# Shaping a nanobody against a Salinisphaera thioredoxin

The target is a thioredoxin family protein from an unclassified Salinisphaera, possibly one domain of a longer chain. The binder is a nanobody of 113 residues.

Target sequence: MIGTTRLTPQALEQRLADGGRPLLVTFIKPDCPWCERQIPQLEELAAQWGDRVDIALVDLADDPSLVQTHELRGAPTLMLFQDGQRLGVKNGFQRRQQLDAFLQHHAGDAA

Starting nanobody: QVQLQESGGGLVQPGGSLRLSCAASGTLARIWEIGWYRQAPGKERELVASINFFGYVLYAESVEGRFTISRDNVKNTLYLQMNSLKPEDTAMYYCRDEWNDSWGQGTQVTVSS

Predicted complex (target, then binder):
């Protein structure tokens, strides 16, 4: 998948069960200025990583129980998954360069 | 459940300055993203400035270069320094815990001759 995709909570659950390429999920919420700032950084990241890492947004308004399920304490929160396992978490706004380093550390050479 | 209380509003002439304060009832450092919003009569509430835990800041384009947001985690207080005030800055100003959607009661800023 190339570019950023908005997933429903159900689609997220299915994607985590299916596995495959690493998945970077960004949890967002309504009326979130830092989430709005995050989206362009993810689009830039997708230009470099989109053929190696799936990049998705999940809106917590669609299922607030995800806050408890993933122990979220802020938005945006970025989580990297591989084969249903969480490889890492970034709390709060991340610039593209910080995200490049995060992906390189966990998924770069395996791609 | 941090409670927020704004202060420092008032009447000021165009070109003047004000400093708004937002006192947090608990530990401000535990609020990762906190910001200032404003609402003029008949308009929707809009973002003015926000600051995150790492010190990154966002400003509305209309206030950039004139307003400065800062936080003091020792005093548990969020600040908004407003310089070069204009009549269009007239509004009720609120602080907001961005994650919990908790708002203060607001403080009125009026810029008028």
């Amino acid at each position: 998948m190339i570019g950023t995709t908005r997933l429903t909570p159900q689609a997220l659950e299915q994607r985590l069960a299916d596995g495959g390429r690493p998945l970077l999920v960004t949890f967002i919420k309504p009326d979130c200025p830092w989430c709005e700032r995050q989206i362009p950084q993810l689009e830039e990241l997708a230009a470099q990583w989109g053929d190696r890492v799936d990049i998705a947004l999940v809106d917590l308004a669609d299922d607030p129980s995800l806050v408890q399920t993933h122990e979220l304490r802020g938005a945006p929160t970025l989580m990297l998954f591989q084969d249903g396992q969480r490889l890492g978490v970034k709390n709060g706004f991340q610039r593209r360069q910080q995200l490049d380093a995060f992906l390189q550390h966990h998924a770069g050479d395996a791609a | 459940q941090v409670q927020l209380q704004e202060s420092g509003g008032g009447l000021v002439q165009p070109g003047g300055s004000l400093r708004l304060s937002c006192a947090a009832s608990g530990t401000l450092a535990r609020i990762w993203e906190i910001g200032w919003y404003r609402q003029a009569p008949g308009k929707e509430r809009e973002l003015v400035a926000s600051i995150n835990f790492f010190g990154y800041v966002l400003y509305a384009e209309s206030v950039e270069g004139r307003f400065t947001i800062s936080r003091d985690n020792v005093k548990n207080t969020l600040y908004l320094q407003m310089n070069s005030l204009k009549p269009e800055d007239t509004a009720m100003y609120y602080c907001r815990d961005e994650w919990n959607d908790s708002w203060g009661q607001g403080t009125q800023v009026t810029v008028s001759s």

The site on the target includes a loop bearing Lys29 and Asp31, followed by helical Pro33, Trp34 and Arg37. Alongside lie Leu60 and Val67, the stretch from Leu72 to Thr77, and another from Asn91 to Gln94. Residues are numbered sequentially along each chain, without an antibody numbering scheme.

Each candidate is made from, and compared with, the best design so far, called the template. All structures and binding effects here are computed, and only experiments could confirm them.

## 1. Asn52 to Trp and Tyr56 to Met

Changing Asn52 to Trp and Tyr56 to Met, both in CDR2, is strongly disfavored by the calculation. In the template both residues rest against the target's Trp34, and Tyr56 also reaches its Phe93. The candidate yields no reliable binding pose. A bulky indole at position 52 may crowd Trp34, but the two edits cannot be judged separately. The starting design remains the template.

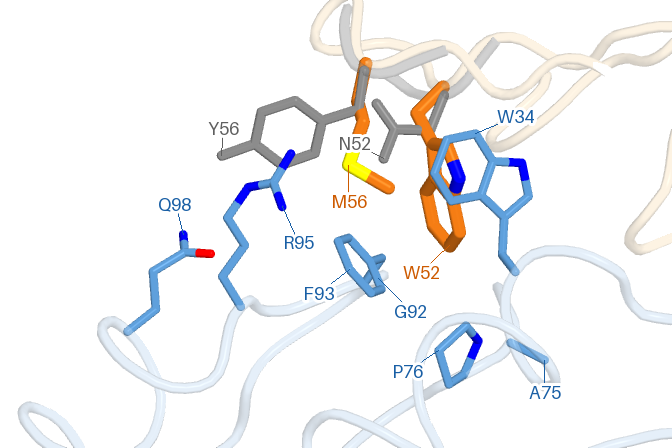
Asn52 to Trp and Tyr56 to Met, overlaid on the template's pose near target Trp34 and Phe93, with old side chains gray, new ones orange and target residues blue. Dashes in these pictures mark polar contacts in a single prediction; the text follows the consensus of the predictions, so the two can differ.

## 2. Glu33 to Ser

With Glu33 to Ser in CDR1, the candidate outperforms the template in silico. The glutamate lies against the target's Trp34, whereas serine only grazes it. The binder's Ser50 also loses its close packing with that ring. Since contact decreases, the benefit may come from removing a charge that is costly to bury beside an aromatic surface. Ser33 is carried forward.

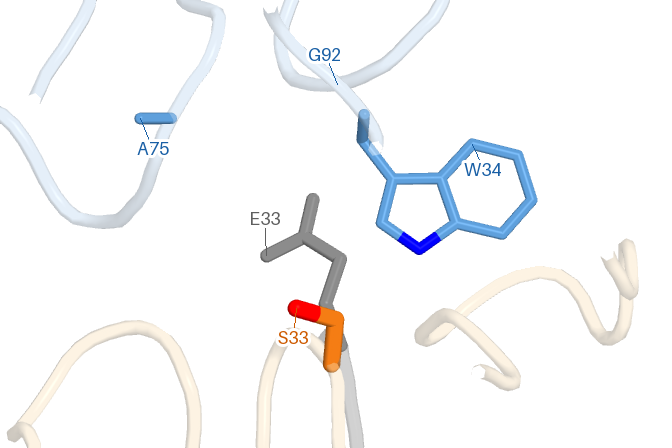
Glu33 to Ser, shown with target Trp34, Ala75 and Gly92.

## 3. Ser50 to Asp and Tyr56 to Leu

The CDR2 edits Ser50 to Asp and Tyr56 to Leu leave the calculated result about the same. Asp50 preserves the hydrogen bond to the target's Trp34, while Leu56 stays against that ring but gives up Phe93.

Elsewhere, the binder's Trp32 gains contact with target Ala75, and its Phe54 with Gly92. The binder's Glu98 leaves target Pro33 and replaces Asp101 as the salt-bridge partner of target Lys29. These shifts may cancel out, and neither edit is kept.

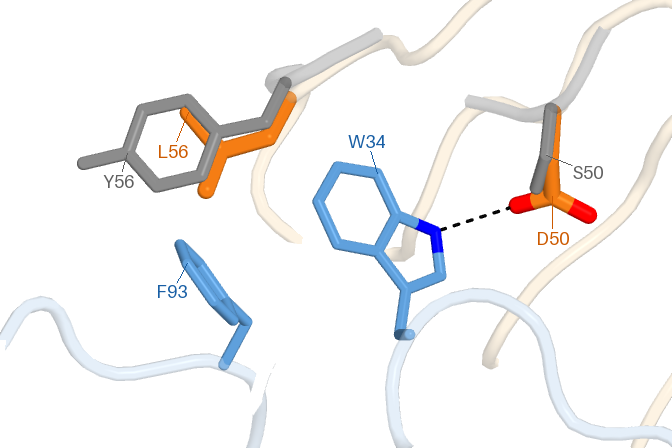
Ser50 to Asp and Tyr56 to Leu beside target Trp34 and Phe93.

## 4. Leu58 to Phe

The calculation disfavors Leu58 to Phe in CDR2. Leucine sits against the target's Pro33 and Trp34, and phenylalanine retains both while extending to Arg37. The contacts alone do not explain the setback, though a flat, rigid ring may fit this helical surface less comfortably than a branched side chain. Leu58 stays.

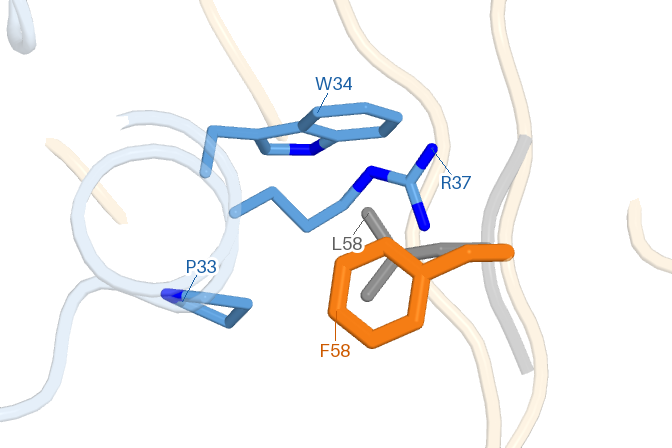
Leu58 to Phe next to target Pro33, Trp34 and Arg37.

## 5. Tyr56 to Gln

Tyr56 to Gln is favored by the calculation. Glutamine maintains contact with the target's Trp34 and lets go of Phe93, while the binder's nearby Phe54 settles against target Gly92. A slimmer, polar side chain may suit this spot and let CDR2 sit more comfortably. Leucine produced similar contact changes in candidate 3 without a gain, although it came with a second edit. Gln56 joins Ser33 in the template.

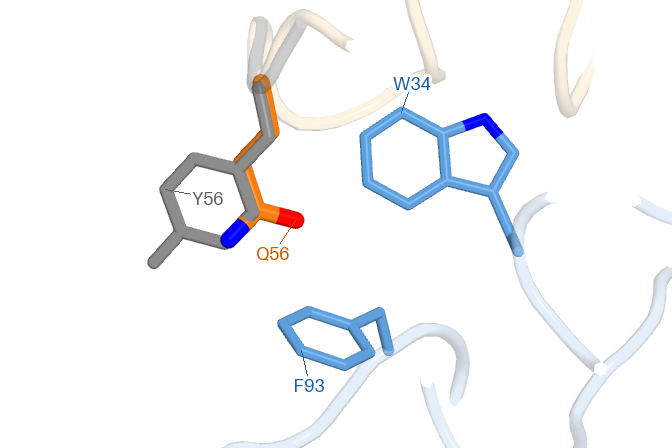
Tyr56 to Gln, drawn with target Trp34 and Phe93.

## 6. Asp101 to Phe

After Asp101 to Phe in CDR3, the candidate underperforms in silico by a wide margin. Aspartate forms a salt bridge with the target's Lys29. Phenylalanine can lie against the lysine but cannot balance its charge, which probably matters because the binder's positive Arg96 is also close by.

Arg96 trades its packing and backbone hydrogen bond with target Asp31 for a salt bridge to the same residue, apparently without making up the loss. The template keeps Asp101.

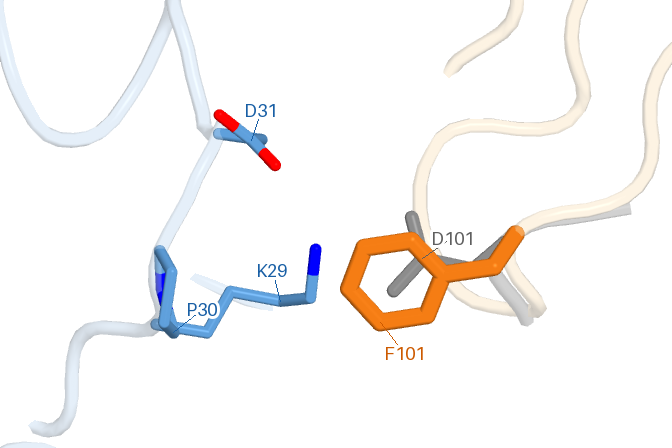
Asp101 to Phe near target Lys29, Pro30 and Asp31.

## 7. Leu58 to Pro and Asp101 to Ile

Combining Leu58 to Pro with Asp101 to Ile is heavily disfavored, and the calculation finds no dependable pose. In this template Leu58 covers the target's Pro33, Trp34 and Arg37, while Asp101 pairs with its Lys29. Proline may distort the binder's backbone, and isoleucine cannot form a salt bridge. Either edit or both could be responsible, and both are dropped.

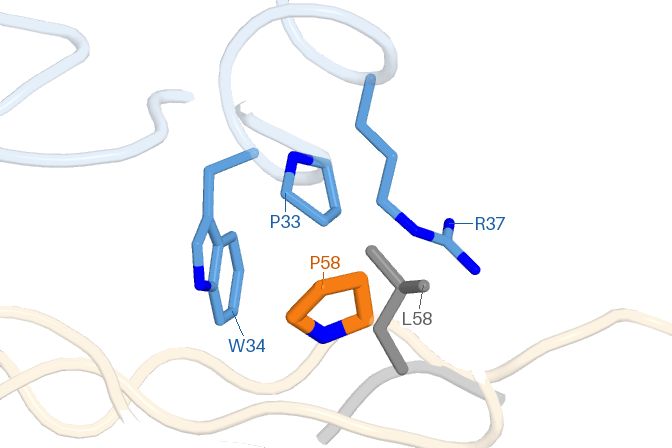
Leu58 to Pro, shown with target Pro33, Trp34 and Arg37.

## 8. Ser33 to Met and Trp99 to Arg

Ser33 to Met together with Trp99 to Arg greatly underperforms in silico. Trp99, in CDR3, spans a broad patch of the target: Lys29, Leu60, Val67 and Leu72 through Ala75. Arginine would bring positive charge toward Lys29 and Arg73, while methionine would add bulk where serine just brushes target Trp34. With no trustworthy pose, these remain possible explanations. The template is unchanged.

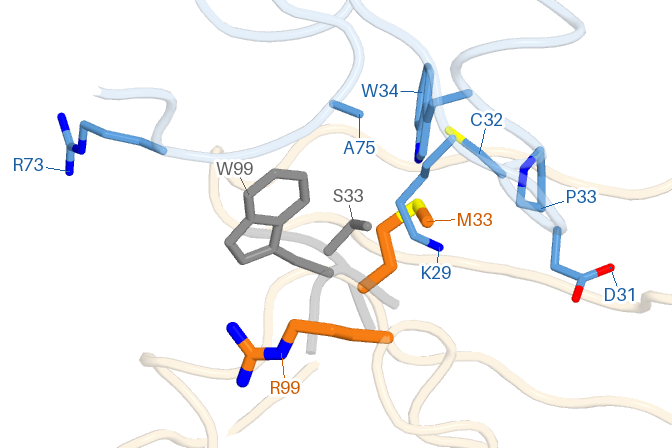
Ser33 to Met and Trp99 to Arg among target Lys29, Pro33, Trp34, Arg73 and Ala75.

## 9. Trp99 to Tyr

Trp99 to Tyr is disfavored by the calculation. Tyrosine still meets the target's Lys29, Arg73, Gly74 and Ala75, but no longer reaches the hydrophobic Leu60, Val67 and Leu72. The salt bridge from the binder's Asp101 to Lys29 also disappears. A ring tipped with a polar hydroxyl may sit awkwardly in this patch and disturb the neighboring charge pair. Trp99 is retained.

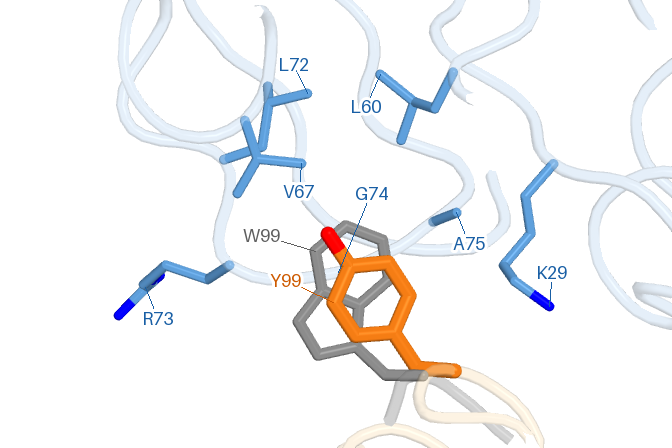
Trp99 to Tyr with target Lys29, Leu60, Val67 and Leu72 through Ala75.

## 10. Ser50 to Met and Trp99 to Gln

The candidate carrying Ser50 to Met and Trp99 to Gln underperforms severely in silico, with no convincing placement on the target. Methionine lacks the hydroxyl with which Ser50 can hydrogen-bond to target Trp34, and glutamine offers a polar amide to the partly hydrophobic patch that Trp99 covers. Their separate costs are unknown, and neither is adopted.

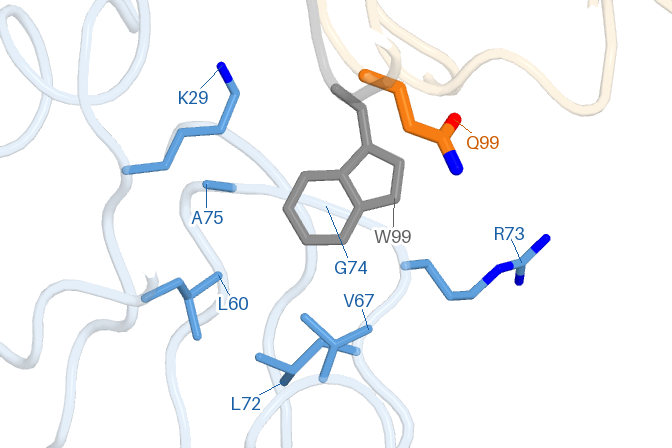
Trp99 to Gln, shown with target Lys29, Leu60, Val67 and Leu72 through Ala75.

## 11. Trp99 to Met

Trp99 to Met performs about as well as the template in silico. Methionine touches the target's Lys29, Gly74 and Ala75, giving up Leu60, Val67, Leu72 and Arg73. The binder's Asp101 keeps its salt bridge.

Because methionine also misses the hydrophobic residues that tyrosine missed, their loss alone cannot explain candidate 9. A nonpolar side chain that leaves the Lys29 pairing intact may matter more than reach. With no gain, the template keeps Trp99.

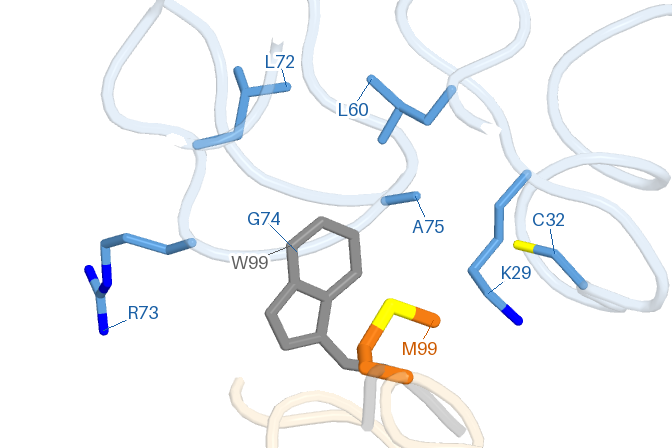
Trp99 to Met amid target Lys29, Leu60, Arg73, Gly74 and Ala75.

## 12. Trp32 to Phe and Phe54 to Leu

The calculation favors Trp32 to Phe in CDR1 paired with Phe54 to Leu in CDR2. Like the tryptophan, Phe32 lies against the target's Arg73, Gly74, Asn91 and Gly92, but it replaces a hydrogen bond to the Ala75 backbone with nonpolar contact at that residue.

Where Phe54 pressed on target Asn91 and Gly92, Leu54 only skims Asn91 through Gln94, and the binder's Phe53 now meets Asn91. Smaller side chains may let the two loops nestle better, though neither edit can be credited alone. Both enter the template.

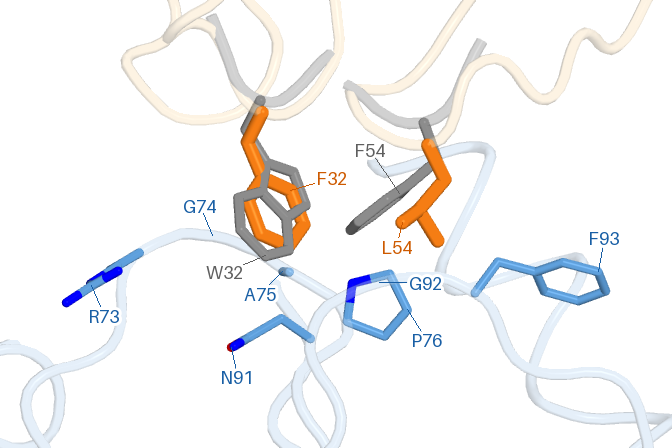
Trp32 to Phe and Phe54 to Leu along target Arg73 to Pro76 and Asn91 to Phe93.

## 13. Phe32 to Leu

Phe32 to Leu is strongly disfavored by the calculation. Leucine holds on to the target's Arg73 and Gly74 but loses Ala75, Asn91 and Gly92, so it no longer bridges the two stretches. Glycines leave the backbone exposed, and a flat aromatic ring probably covers such a surface better than a shorter, branched side chain. Phe32 remains.

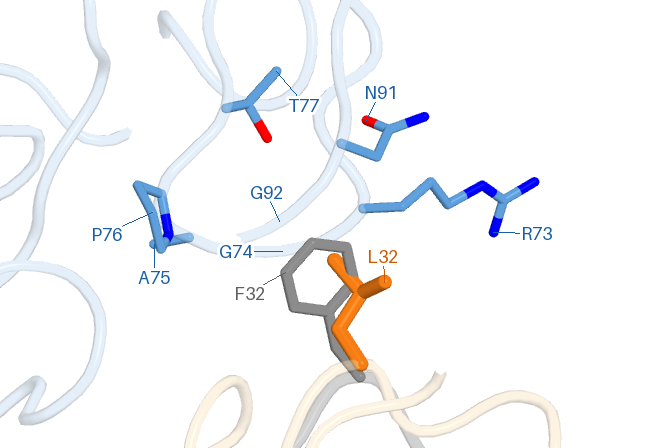
Phe32 to Leu beside target Arg73, Gly74, Ala75, Asn91 and Gly92.

## 14. Ser50 to Leu

With Ser50 to Leu, the candidate underperforms substantially in silico. Leucine contacts the target's Pro33 and Trp34 but cannot supply serine's hydrogen bond to Trp34, which the binder's Ser33 takes up instead.

The binder's Leu58 and Glu98 both lose contact with target Pro33, and its Arg96 loses packing against target Asp31. This suggests that nonpolar bulk at position 50 pushes neighboring contacts apart. The edit is discarded.

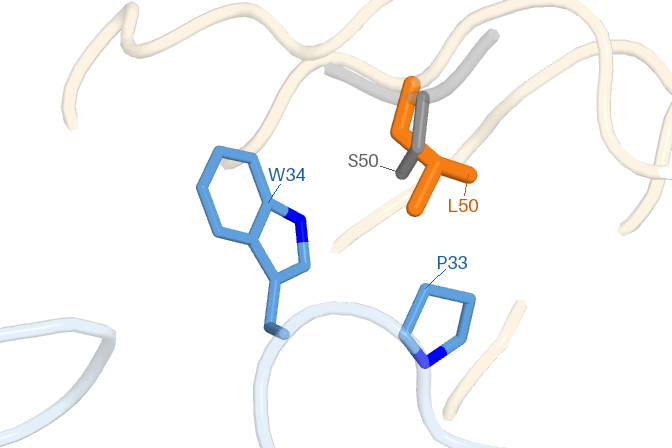
Ser50 to Leu next to target Pro33 and Trp34.

## 15. Phe32 to Tyr

The calculation is essentially indifferent to Phe32 to Tyr. Tyrosine preserves the ring's contacts and adds hydrogen bonds to the target's Thr77 and to the backbone of Pro76 and Gly92. The binder's Phe53 and Leu54 also close in on Gly92. The new bonds may merely repay the cost of taking polar groups away from water, so a richer contact pattern need not improve predicted binding. The template keeps Phe32.

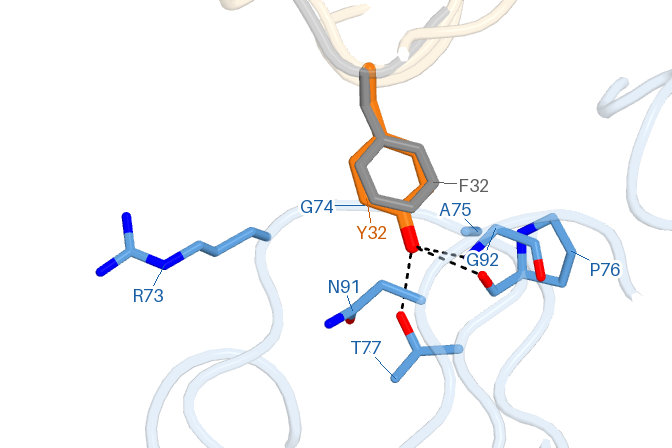
Phe32 to Tyr with target Arg73 through Thr77, Asn91 and Gly92.

## 16. Ser33 to Val and Ser50 to Asn

Ser33 to Val plus Ser50 to Asn is sharply disfavored by the calculation. Valine makes firmer contact with the target's Trp34 than serine did, and Asn50 retains the hydrogen bond to it while losing close packing. Farther away, the binder's Arg96 loses packing against target Asp31, and the salt bridge between binder Asp101 and target Lys29 breaks. Enlarging both residues may shift CDR3, though their roles cannot be separated. Both serines stay.

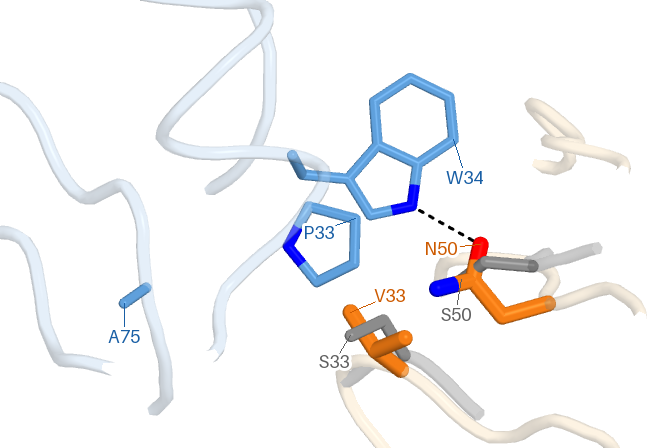
Ser33 to Val and Ser50 to Asn near target Pro33, Trp34 and Ala75.

## 17. Phe53 to Thr and Asp101 to Ser

Phe53 to Thr, made along with Asp101 to Ser, underperforms in silico. Phe53 in CDR2 leans on the target's Asn91, whereas threonine finds no lasting contact. Ser101 hydrogen-bonds to target Lys29 in place of the salt bridge. A neutral partner may only partly satisfy the lysine, but the lost ring could also account for the decline. Neither edit is carried forward.

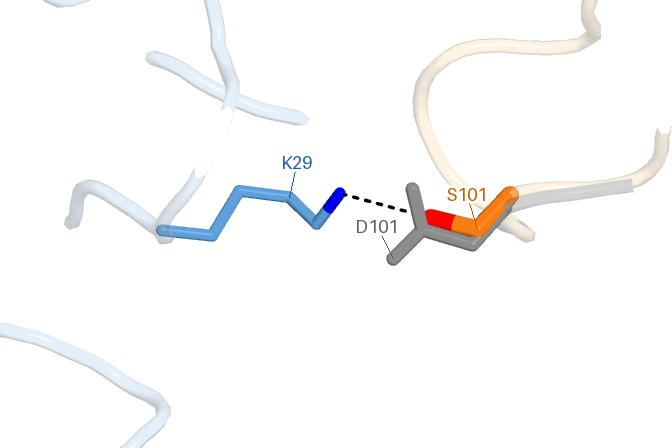
Asp101 to Ser beside target Lys29.

## 18. Leu58 to Asn

The calculation strongly disfavors Leu58 to Asn and cannot place the candidate with confidence. Leucine covers the target's Pro33, Trp34 and Arg37, and asparagine is similar in size but polar. Taken with the setback from phenylalanine, this suggests that the position needs both hydrophobic character and a suitable shape. Leu58 is kept.

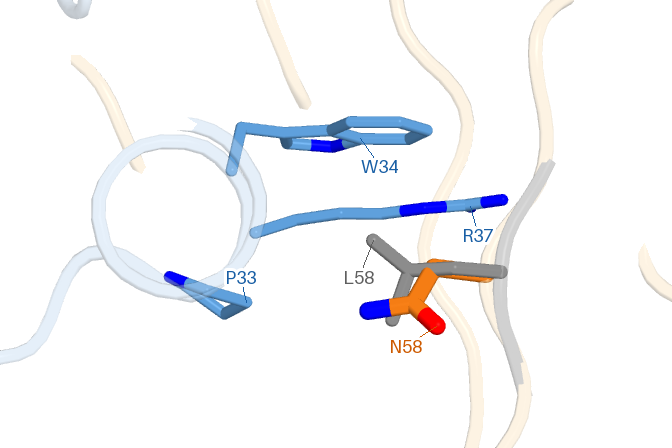
Leu58 to Asn, overlaid on the template's pose with target Pro33, Trp34 and Arg37.

## The resulting nanobody

The best design overall is candidate 12, which carries Trp32 to Phe, Glu33 to Ser, Phe54 to Leu and Tyr56 to Gln. It far outperforms the starting nanobody in silico, and its interface is predicted with confidence.

Final sequence: QVQLQESGGGLVQPGGSLRLSCAASGTLARIFSIGWYRQAPGKERELVASINFLGQVLYAESVEGRFTISRDNVKNTLYLQMNSLKPEDTAMYYCRDEWNDSWGQGTQVTVSS

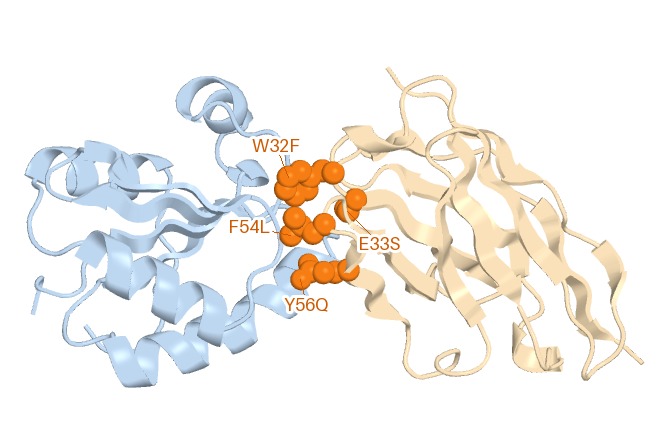
The final complex, with the target pale blue, the binder pale orange and side chains that differ from the start as orange spheres.

## What this target wants from a binder

Around the target's Pro33 and Trp34, the predictions favor leucine at binder position 58, a small hydrogen-bonding serine at 50, serine over glutamate at 33, and glutamine over tyrosine at 56. Aspartate at 50 is tolerated in the one pairing tried. The binder's Asn52 and framework Leu47 complete this surface, though neither is tested alone.

Across the target's Arg73 to Ala75 and Asn91 to Gly92, they favor an aromatic ring at binder position 32, either phenylalanine or tyrosine, with Phe53 and Leu54 alongside in the best design. At the target's Lys29, they favor an acidic partner, supplied by Asp101, and tryptophan or methionine at binder position 99. The binder's Arg96 and Glu98 add backbone hydrogen bonds to the same target loop.

The calculations argue against leucine at 32, nonpolar bulk at 50, an aromatic or polar replacement at 58, tyrosine at 99, and leaving Lys29 without a counter-charge. Throughout, predicted binding appears to depend more on fit and charge balance than on adding contacts.